# Sequence changes in a nanobody against an OmpA-like domain-containing protein

Target, a bacterial OmpA-like domain-containing protein: MNRRVDIFMKTAKSWQEEFALLRQLAIESGLTEDLKWGHPCYTLENGNVFLIHGFKNYCAIAFFKGALMKDLQGILIQQTENVQSGRQIRFTSLAEIKKMKKTIKSYMAEAIAIEKAGLKVEFTKTVELVIPLEVERLLKKVPGLAVAFKKLTPGRKRAYVLHFAAAKQVKTMEARIERCAPLIMKGKGLNEY

Starting nanobody and first reference, numbered sequentially: QVKLEESGGGLVQAGGSLRLSCAASGRITSAFTFGWFRQTPGKERELVAAISLDTDYTHYADSVKGRFTISRDNAKSTVYLQMNSLKPEDTAVYYCAALDLFSLGEYWGPGTQVTVSS

A model of the two together, with the target as the first chain:
């Protein structure tokens, strides 16, 4: 029995009965119980398998490697297309969890097998490059430059964005973009002859 | 894409107070849990306090209960740690961190030093 998780269960303002049942199923799966970030988290020696959390309108099991699960019942939720690994099962009542106990145990068993097998999610190249609106606007002012910039590799894009965004004044940013334009048009990165 | 920056650290005498701030930028949603962690030389980082943005549920380490308060600014993506009745044992590098409950990704700030003199 993990004391910190016991306290979490006693002090939860919502979903207390739902959390208690999900905890029971997690303990029956043979995982190590921990409290991470204030959330019950279930682990094996080499990593986190899933955690239990609640939001205002639902509670959930979040599987760290959910993308690798078969999801034969079609109940795993991917919040956005950019979420590459984590998946959730969501619940809005205790009755829903009770109805799904066998399915939840099956999903937990699959998640455990994935972790024991050492399988890893292969992340695609980052989609998290945030281009400042002012940089975007200035790139569009030069004919063909925005299109050429879009074709650059992610690493080259990132280097240019950091260089441009380091400018404290828009006039300086514009000058940097103008100086880099020939290299960008050639598909080259910052300082690549 | 999520960037965290701590401020408010420094030197303070035992019994004193400090307020740490964590400014978050990027895609912050209600699915985030923020935490303050601390690390002393030779030891692992430990969670000091956490706050869930959707529910405002808070969690505290036993060693800081009653002395530290985590809070947030609803209008801005800023999380605070009010540290009262500071002890020399509270001396550490304090890190702001965030967990995205949708992606299960973690984001970390660079840390700020808090030094409590006796």
């Amino acid at each position: 029995m993990n004391r910190r998780v016991d306290i979490f269960m006693k002090t939860a303002k919502s979903w207390q009965e739902e959390f208690a049942l999900l905890r029971q199923l997690a303990i029956e799966s043979g995982l190590t119980e921990d409290l991470k970030w204030g959330h019950p988290c279930y682990t094996l020696e080499n990593g986190n398998v899933f955690l239990i959390h609640g939001f205002k309108n639902y509670c959930a099991i979040a599987f760290f490697k959910g993308a690798l699960m078969k999801d034969l019942q079609g109940i795993l939720i991917q919040q956005t297309e950019n979420v590459q690994s984590g998946r959730q099962i969501r619940f809005t009542s205790l009755a829903e969890i009770k109805k799904m106990k066998k399915t939840i145990k099956s999903y937990m068993a699959e998640a455990i097998a994935i972790e024991k097998a050492g399988l890893k999610v292969e992340f695609t190249k980052t989609v998290e490059l945030v281009i400042p609106l002012e940089v975007e606007r200035l790139l569009k002012k030069v004919p063909g430059l925005a299109v050429a910039f879009k074709k650059l590799t992610p690493g080259r894009k990132r280097a240019y964005v950091l260089h441009f965004a380091a400018a404290k004044q828009v006039k300086t940013m514009e000058a940097r973009i103008e100086r880099c334009a020939p290299l960008i048009m050639k598909g080259k990165g910052l300082n690549e002859y | 894409q999520v960037k965290l920056e701590e401020s408010g650290g420094g030197l303070v005498q035992a019994g004193g107070s400090l307020r740490l701030s964590c400014a978050a930028s990027g895609r912050i949603t209600s699915a985030f849990t923020f935490g303050w962690f601390r690390q002393t030389p030779g030891k692992e980082r430990e969670l000091v306090a956490a706050i869930s943005l959707d529910t405002d549920y808070t969690h505290y380490a036993d060693s800081v209960k009653g002395r530290f308060t985590i809070s947030r600014d609803n209008a801005k993506s800023t999380v605070y740690l009010q540290m009262n009745s500071l002890k020399p044992e509270d001396t550490a590098v304090y890190y702001c961190a965030a967990l995205d409950l949708f992606s299960l990704g973690e984001y970390w700030g660079p840390g700020t030093q808090v030094t409590v003199s006796s």

All structures and binding outcomes here are computed, and none is measured.

1. The first variant combines p.Ala31Trp in CDR1 with p.Leu104Ser in CDR3. Ala31 rests on target Phe55, and Leu104 on target Leu51, Ala62 and Phe64. The predicted change in binding is a large decrease, and no reliable bound structure emerges. Serine probably covers the hydrophobic patch poorly, and tryptophan may crowd Phe55, but the two effects cannot be separated.

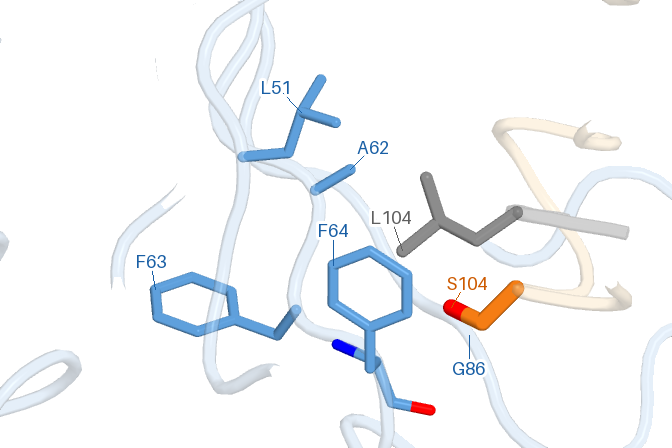
The p.Leu104Ser site near target Leu51, Ala62 and Phe64, with the old side chain gray, the new one orange and target residues blue. The close-ups each come from a single predicted structure, whose polar contacts are dashed; the text follows the consensus of the predictions, so the two can differ.

2. In CDR2, p.Ser52Asn replaces a serine that only grazes target His39. The model says this strengthens the interface, and the variant becomes the reference. Asn52 lies against His39 and hydrogen-bonds to the backbone of target Gly54, while the binder's backbone at Thr55 and Asp56 bonds to target Lys13. The longer side chain probably reaches surface that serine cannot.

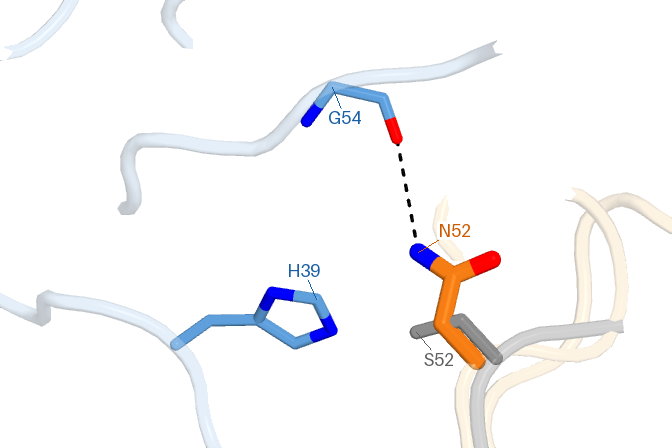
The p.Ser52Asn site with target His39 and Gly54.

3. The change p.Leu104Phe enlarges a CDR3 residue that now touches target Ala62 and Phe64. Once it is made, the binder is expected to grip about as tightly as the reference, which is kept. The ring also reaches target Leu51, Phe63 and Gly86, while binder Ala50 loses contact with target Trp37. The patch appears to accept either hydrophobic residue without rewarding extra bulk.

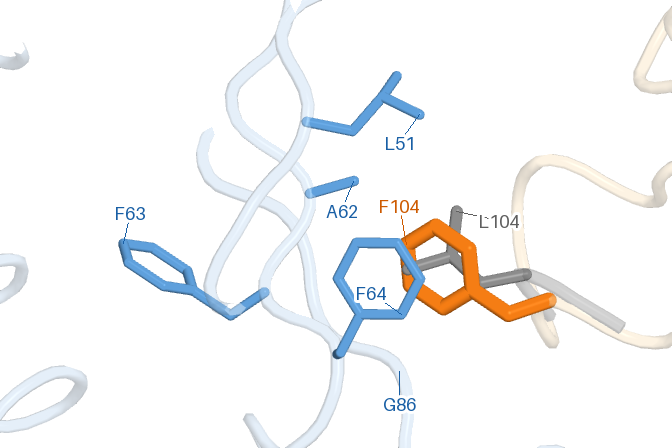
The p.Leu104Phe site with target Leu51, Ala62, Phe63, Phe64 and Gly86.

4. This variant pairs p.Thr55Lys in CDR2 with p.Ala98Met in CDR3. Thr55 touches target Phe55 and bonds through its backbone to target Lys13, while Ala98 brushes target Trp37. Against the reference, the variant loses heavily on predicted affinity and is dropped. No dependable pose is found. Lysine may be repelled by nearby target lysines, or methionine may not fit at the base of CDR3.

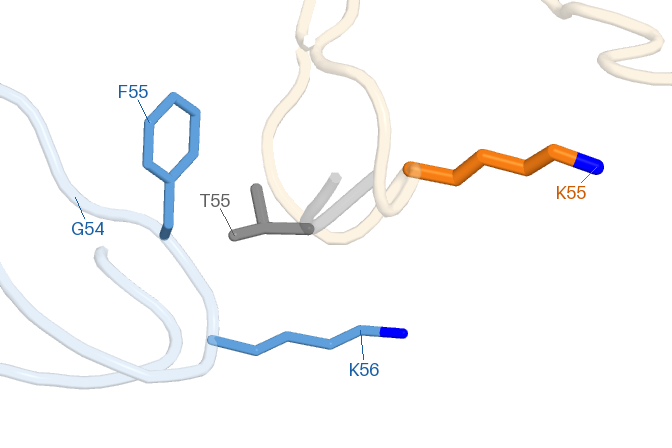
The p.Thr55Lys site near target Gly54, Phe55 and Lys56, with the variant laid onto the reference pose.

5. In CDR3, p.Ser103Arg replaces a small residue lying against target Val83. Computed binding decreases, so the reference stays. Arginine only skims target Asn82 and Val83. Binder Phe102 gains a backbone bond to target Gln79 but leaves Gln88, and the bond from binder Thr55 to target Lys13 disappears. A long, charged side chain seems to fit less closely here.

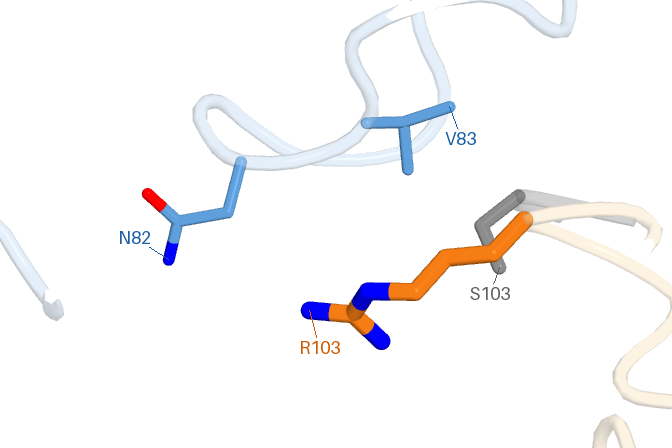
The p.Ser103Arg site with target Asn82 and Val83.

6. The change p.Ala97Pro alters a residue at the start of CDR3 that sits against target Trp37. The model says it greatly weakens the interface, and it is discarded. Proline makes only slight contact with Trp37, and the binder's framework Leu47 loses that ring too. With its constrained backbone and no amide hydrogen, proline may distort the surface that holds the tryptophan.

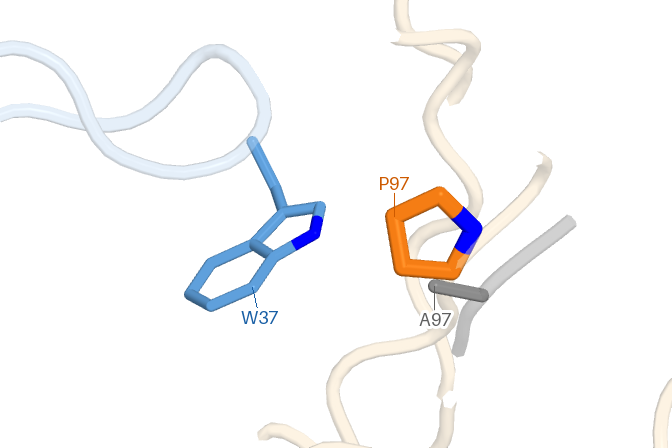
The p.Ala97Pro site with target Trp37.

7. Next come p.Gly35Ala in CDR1 and p.Tyr57Ala in CDR2. Gly35 hardly meets target Trp37, whereas Tyr57 touches target Phe8, Thr11 and Ala12 and hydrogen-bonds to Thr11. With both changes, the binder is expected to hold more loosely than the reference, which remains. Ala35 now meets Trp37, but Ala57 makes no lasting contact. Losing the tyrosine is a plausible cause, though crowding at position 35 could contribute.

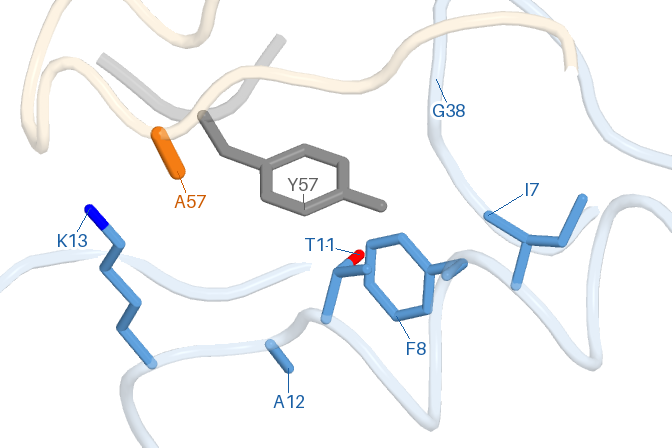
The p.Tyr57Ala site near target Phe8, Thr11 and Ala12.

8. This variant carries p.Thr55Tyr in CDR2 and p.Leu99Tyr in CDR3. Thr55 contacts target Lys13 and Phe55, and Leu99 contacts target Trp37. The pair loses by a wide margin on predicted affinity and is not kept. Tyr55 bonds to the backbone of target Lys13 and Ser14, and Tyr99 still meets Trp37. However, binder Thr33 and Ala50 lose Trp37, and binder Asn52 loses target His39. Either ring may add contacts at its neighbors' expense.

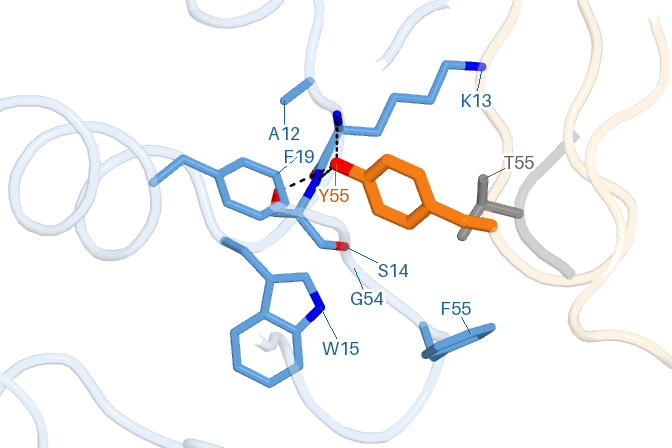
The p.Thr55Tyr site with target Lys13, Ser14, Gly54 and Phe55.

9. The changes p.Ala31Asp in CDR1 and p.Phe102Val in CDR3 come together. Ala31 now only brushes target Phe55, while Phe102 lies against target Phe55, Gln79 and Gln88. Predicted binding increases, and both changes enter the reference. Asp31 rests on Phe55 and hydrogen-bonds to Gln79, and Val102 keeps the phenylalanine's partners. Binder Asp100 also bonds to Gln79, and the backbone of binder Leu101 to target His53. The smaller valine may let the loop settle, or aspartate may help anchor it.

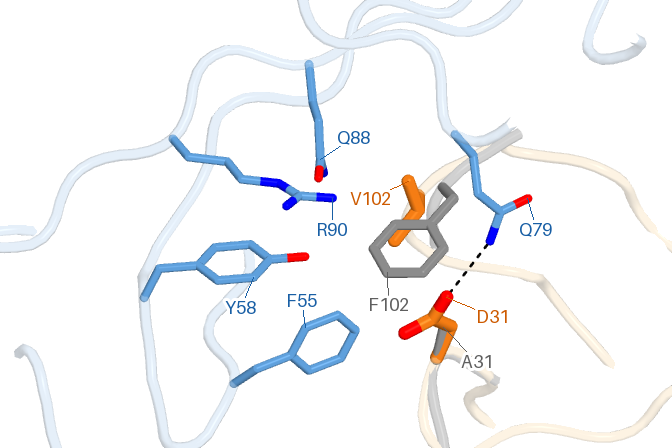
The p.Phe102Val and p.Ala31Asp sites near target Phe55, Gln79 and Gln88, with the old binder laid onto the new pose.

10. In CDR2, p.Asn52Leu replaces an amide that bonds to the backbone of target Gly54 and now touches target Phe55. The model says this strengthens the interface, making it the new reference. Leucine gives up the bond but keeps Phe55. Binder Thr33 regains a hydrogen bond to target His39, and binder Tyr57 trades its bond to target Thr11 for one to the Gly38 backbone. Nonpolar contact with the aromatic ring seems more useful here than the amide's bond.

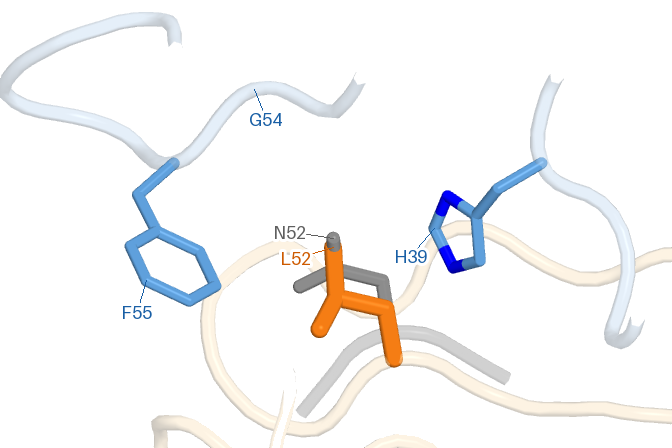
The p.Asn52Leu site with target His39, Gly54 and Phe55.

11. The change p.Ala97Tyr puts a ring where a CDR3 methyl group meets target Trp37. Once it is made, the binder is expected to grip far more loosely, so the reference stands. Tyr97 touches and hydrogen-bonds to Trp37, but binder Thr33 and Glu106 both lose that residue. Taken with the proline variant, this suggests a snug site that suits alanine's small size and ordinary backbone.

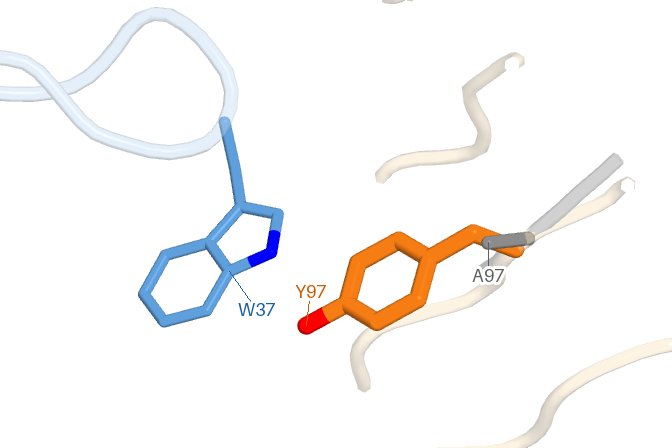
The p.Ala97Tyr site with target Trp37.

12. In CDR3, p.Val102Ile lengthens a side chain touching target Phe55, Gln79 and Gln88. The variant ties with the reference on predicted affinity, and valine stays. Isoleucine keeps the same partners, while binder Ser103 and Leu104 reach target Gly86 and binder Trp108 reaches target Trp37. The two branched residues appear interchangeable, and the extra contacts bring no clear benefit.

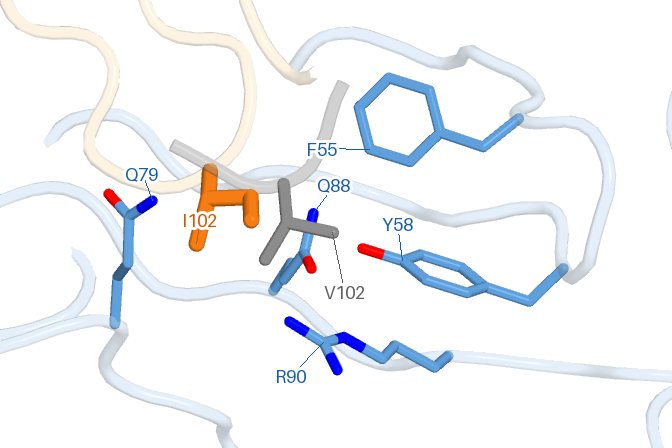
The p.Val102Ile site with target Phe55, Gln79 and Gln88.

13. The change p.Tyr57Asn replaces a CDR2 ring that lies against target Phe8, Gly38 and His39 and bonds to the Gly38 backbone. Computed binding decreases, and tyrosine is retained. Asn57 only grazes target Lys13. Asparagine can form hydrogen bonds, but probably lacks the reach and broad face this site needs.

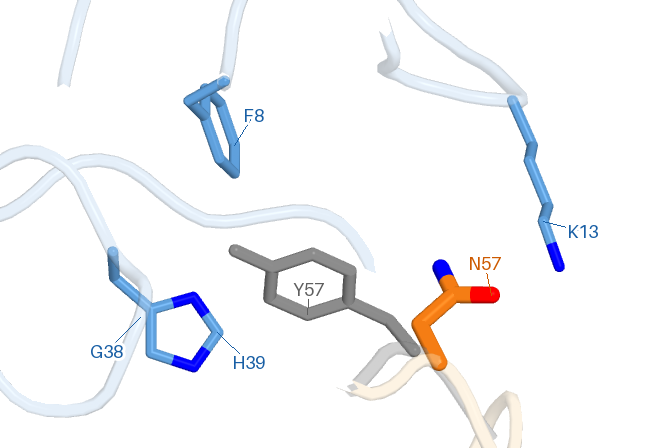
The p.Tyr57Asn site with target Phe8, Lys13, Gly38 and His39.

14. This variant makes two CDR2 changes, p.Ala50Leu and p.Tyr57Pro. Ala50 lightly touches target Trp37, and Tyr57 spans target Phe8, Gly38 and His39. The model says the pair weakens the interface severely, and neither is kept. The pose shifts: Leu50 meets Trp37, Pro57 has no stable partner, binder Leu47 loses Trp37, and binder Leu52 loses target Phe55. Removing the tyrosine probably costs something, and backbone strain or crowding by leucine may add to it.

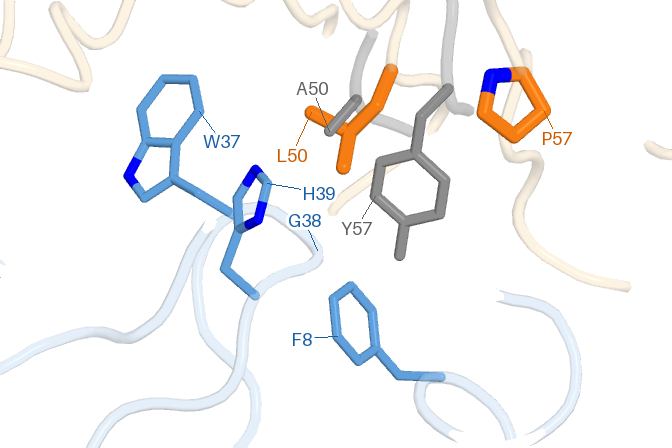
The p.Tyr57Pro and p.Ala50Leu sites with target Phe8, Trp37, Gly38 and His39.

15. In CDR1, p.Arg27Leu replaces a residue with no persistent target contact. The binder is then expected to hold about as tightly as the reference, which is unchanged. Leucine also stays clear of the target, probably explaining the tie, although the bond from binder Thr33 to target His39 is lost.

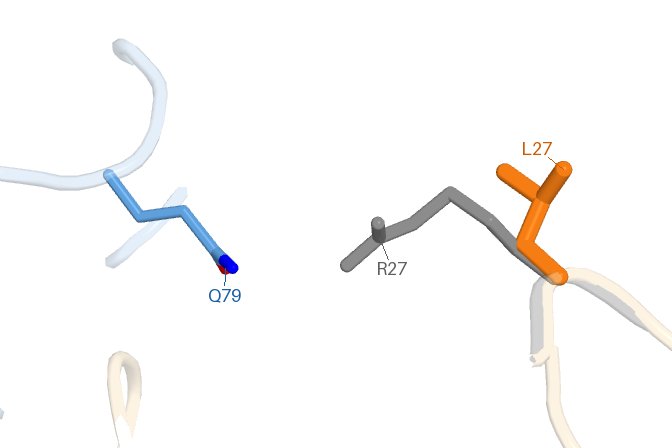
The p.Arg27Leu site with target Gln79.

16. Two CDR1 changes are combined, p.Asp31Gly and p.Phe34Met. Asp31 touches target Phe55 and bonds to target Gln79, while Phe34 has no regular target partner. The variant ties on predicted affinity and is not adopted. Gly31 only brushes Phe55, and Met34 remains away from the target. Unless methionine compensates, the aspartate's hydrogen bond seems dispensable.

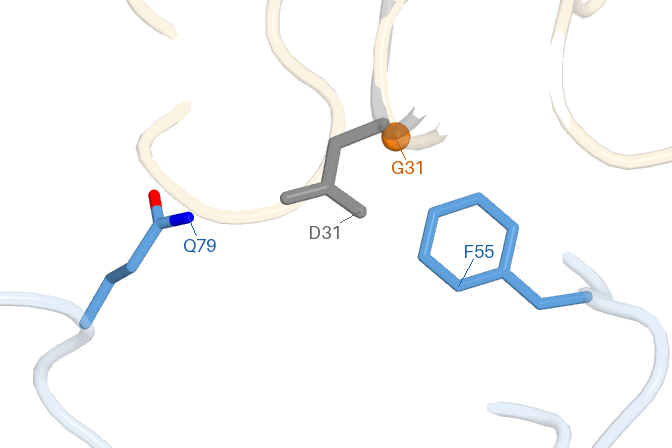
The p.Asp31Gly site with target Phe55 and Gln79.

The best design comes from variant 10 and carries p.Ala31Asp, p.Ser52Leu and p.Phe102Val. It is predicted to bind far better than the start, with a confidently modelled interface.

Final sequence: QVKLEESGGGLVQAGGSLRLSCAASGRITSDFTFGWFRQTPGKERELVAAILLDTDYTHYADSVKGRFTISRDNAKSTVYLQMNSLKPEDTAVYYCAALDLVSLGEYWGPGTQVTVSS

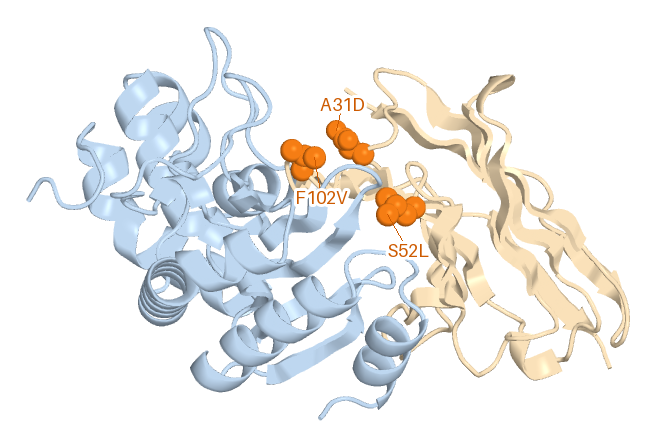
The whole final complex, with the target pale blue, the binder pale orange and side chains that differ from the start as orange spheres.

Against this target, the predictions favor close packing around two aromatic residues. Target Trp37 is held by binder Thr33, Phe37, Leu47, Ala97, Leu99 and Glu106, and position 97 does best as alanine. Target Phe55 is surrounded by binder Asp31, Leu52, Asp54, Thr55, Leu101 and Val102. Here leucine is preferred at 52, valine or isoleucine serves at 102, and the acid at 31 appears optional.

Around these sites, the predictions favor tyrosine at binder position 57 for target Phe8, Gly38 and His39, small serine at 103 beside target Val83, and leucine or phenylalanine at 104 for the patch around target Ala62 and Phe64. They disfavor proline or a large ring at 97, arginine at 103 and loss of the ring at 57. Larger residues at 55, 98 and 99 also call for caution, though they are tested only in paired changes. Added contacts seem to offer little when they displace those already holding Trp37.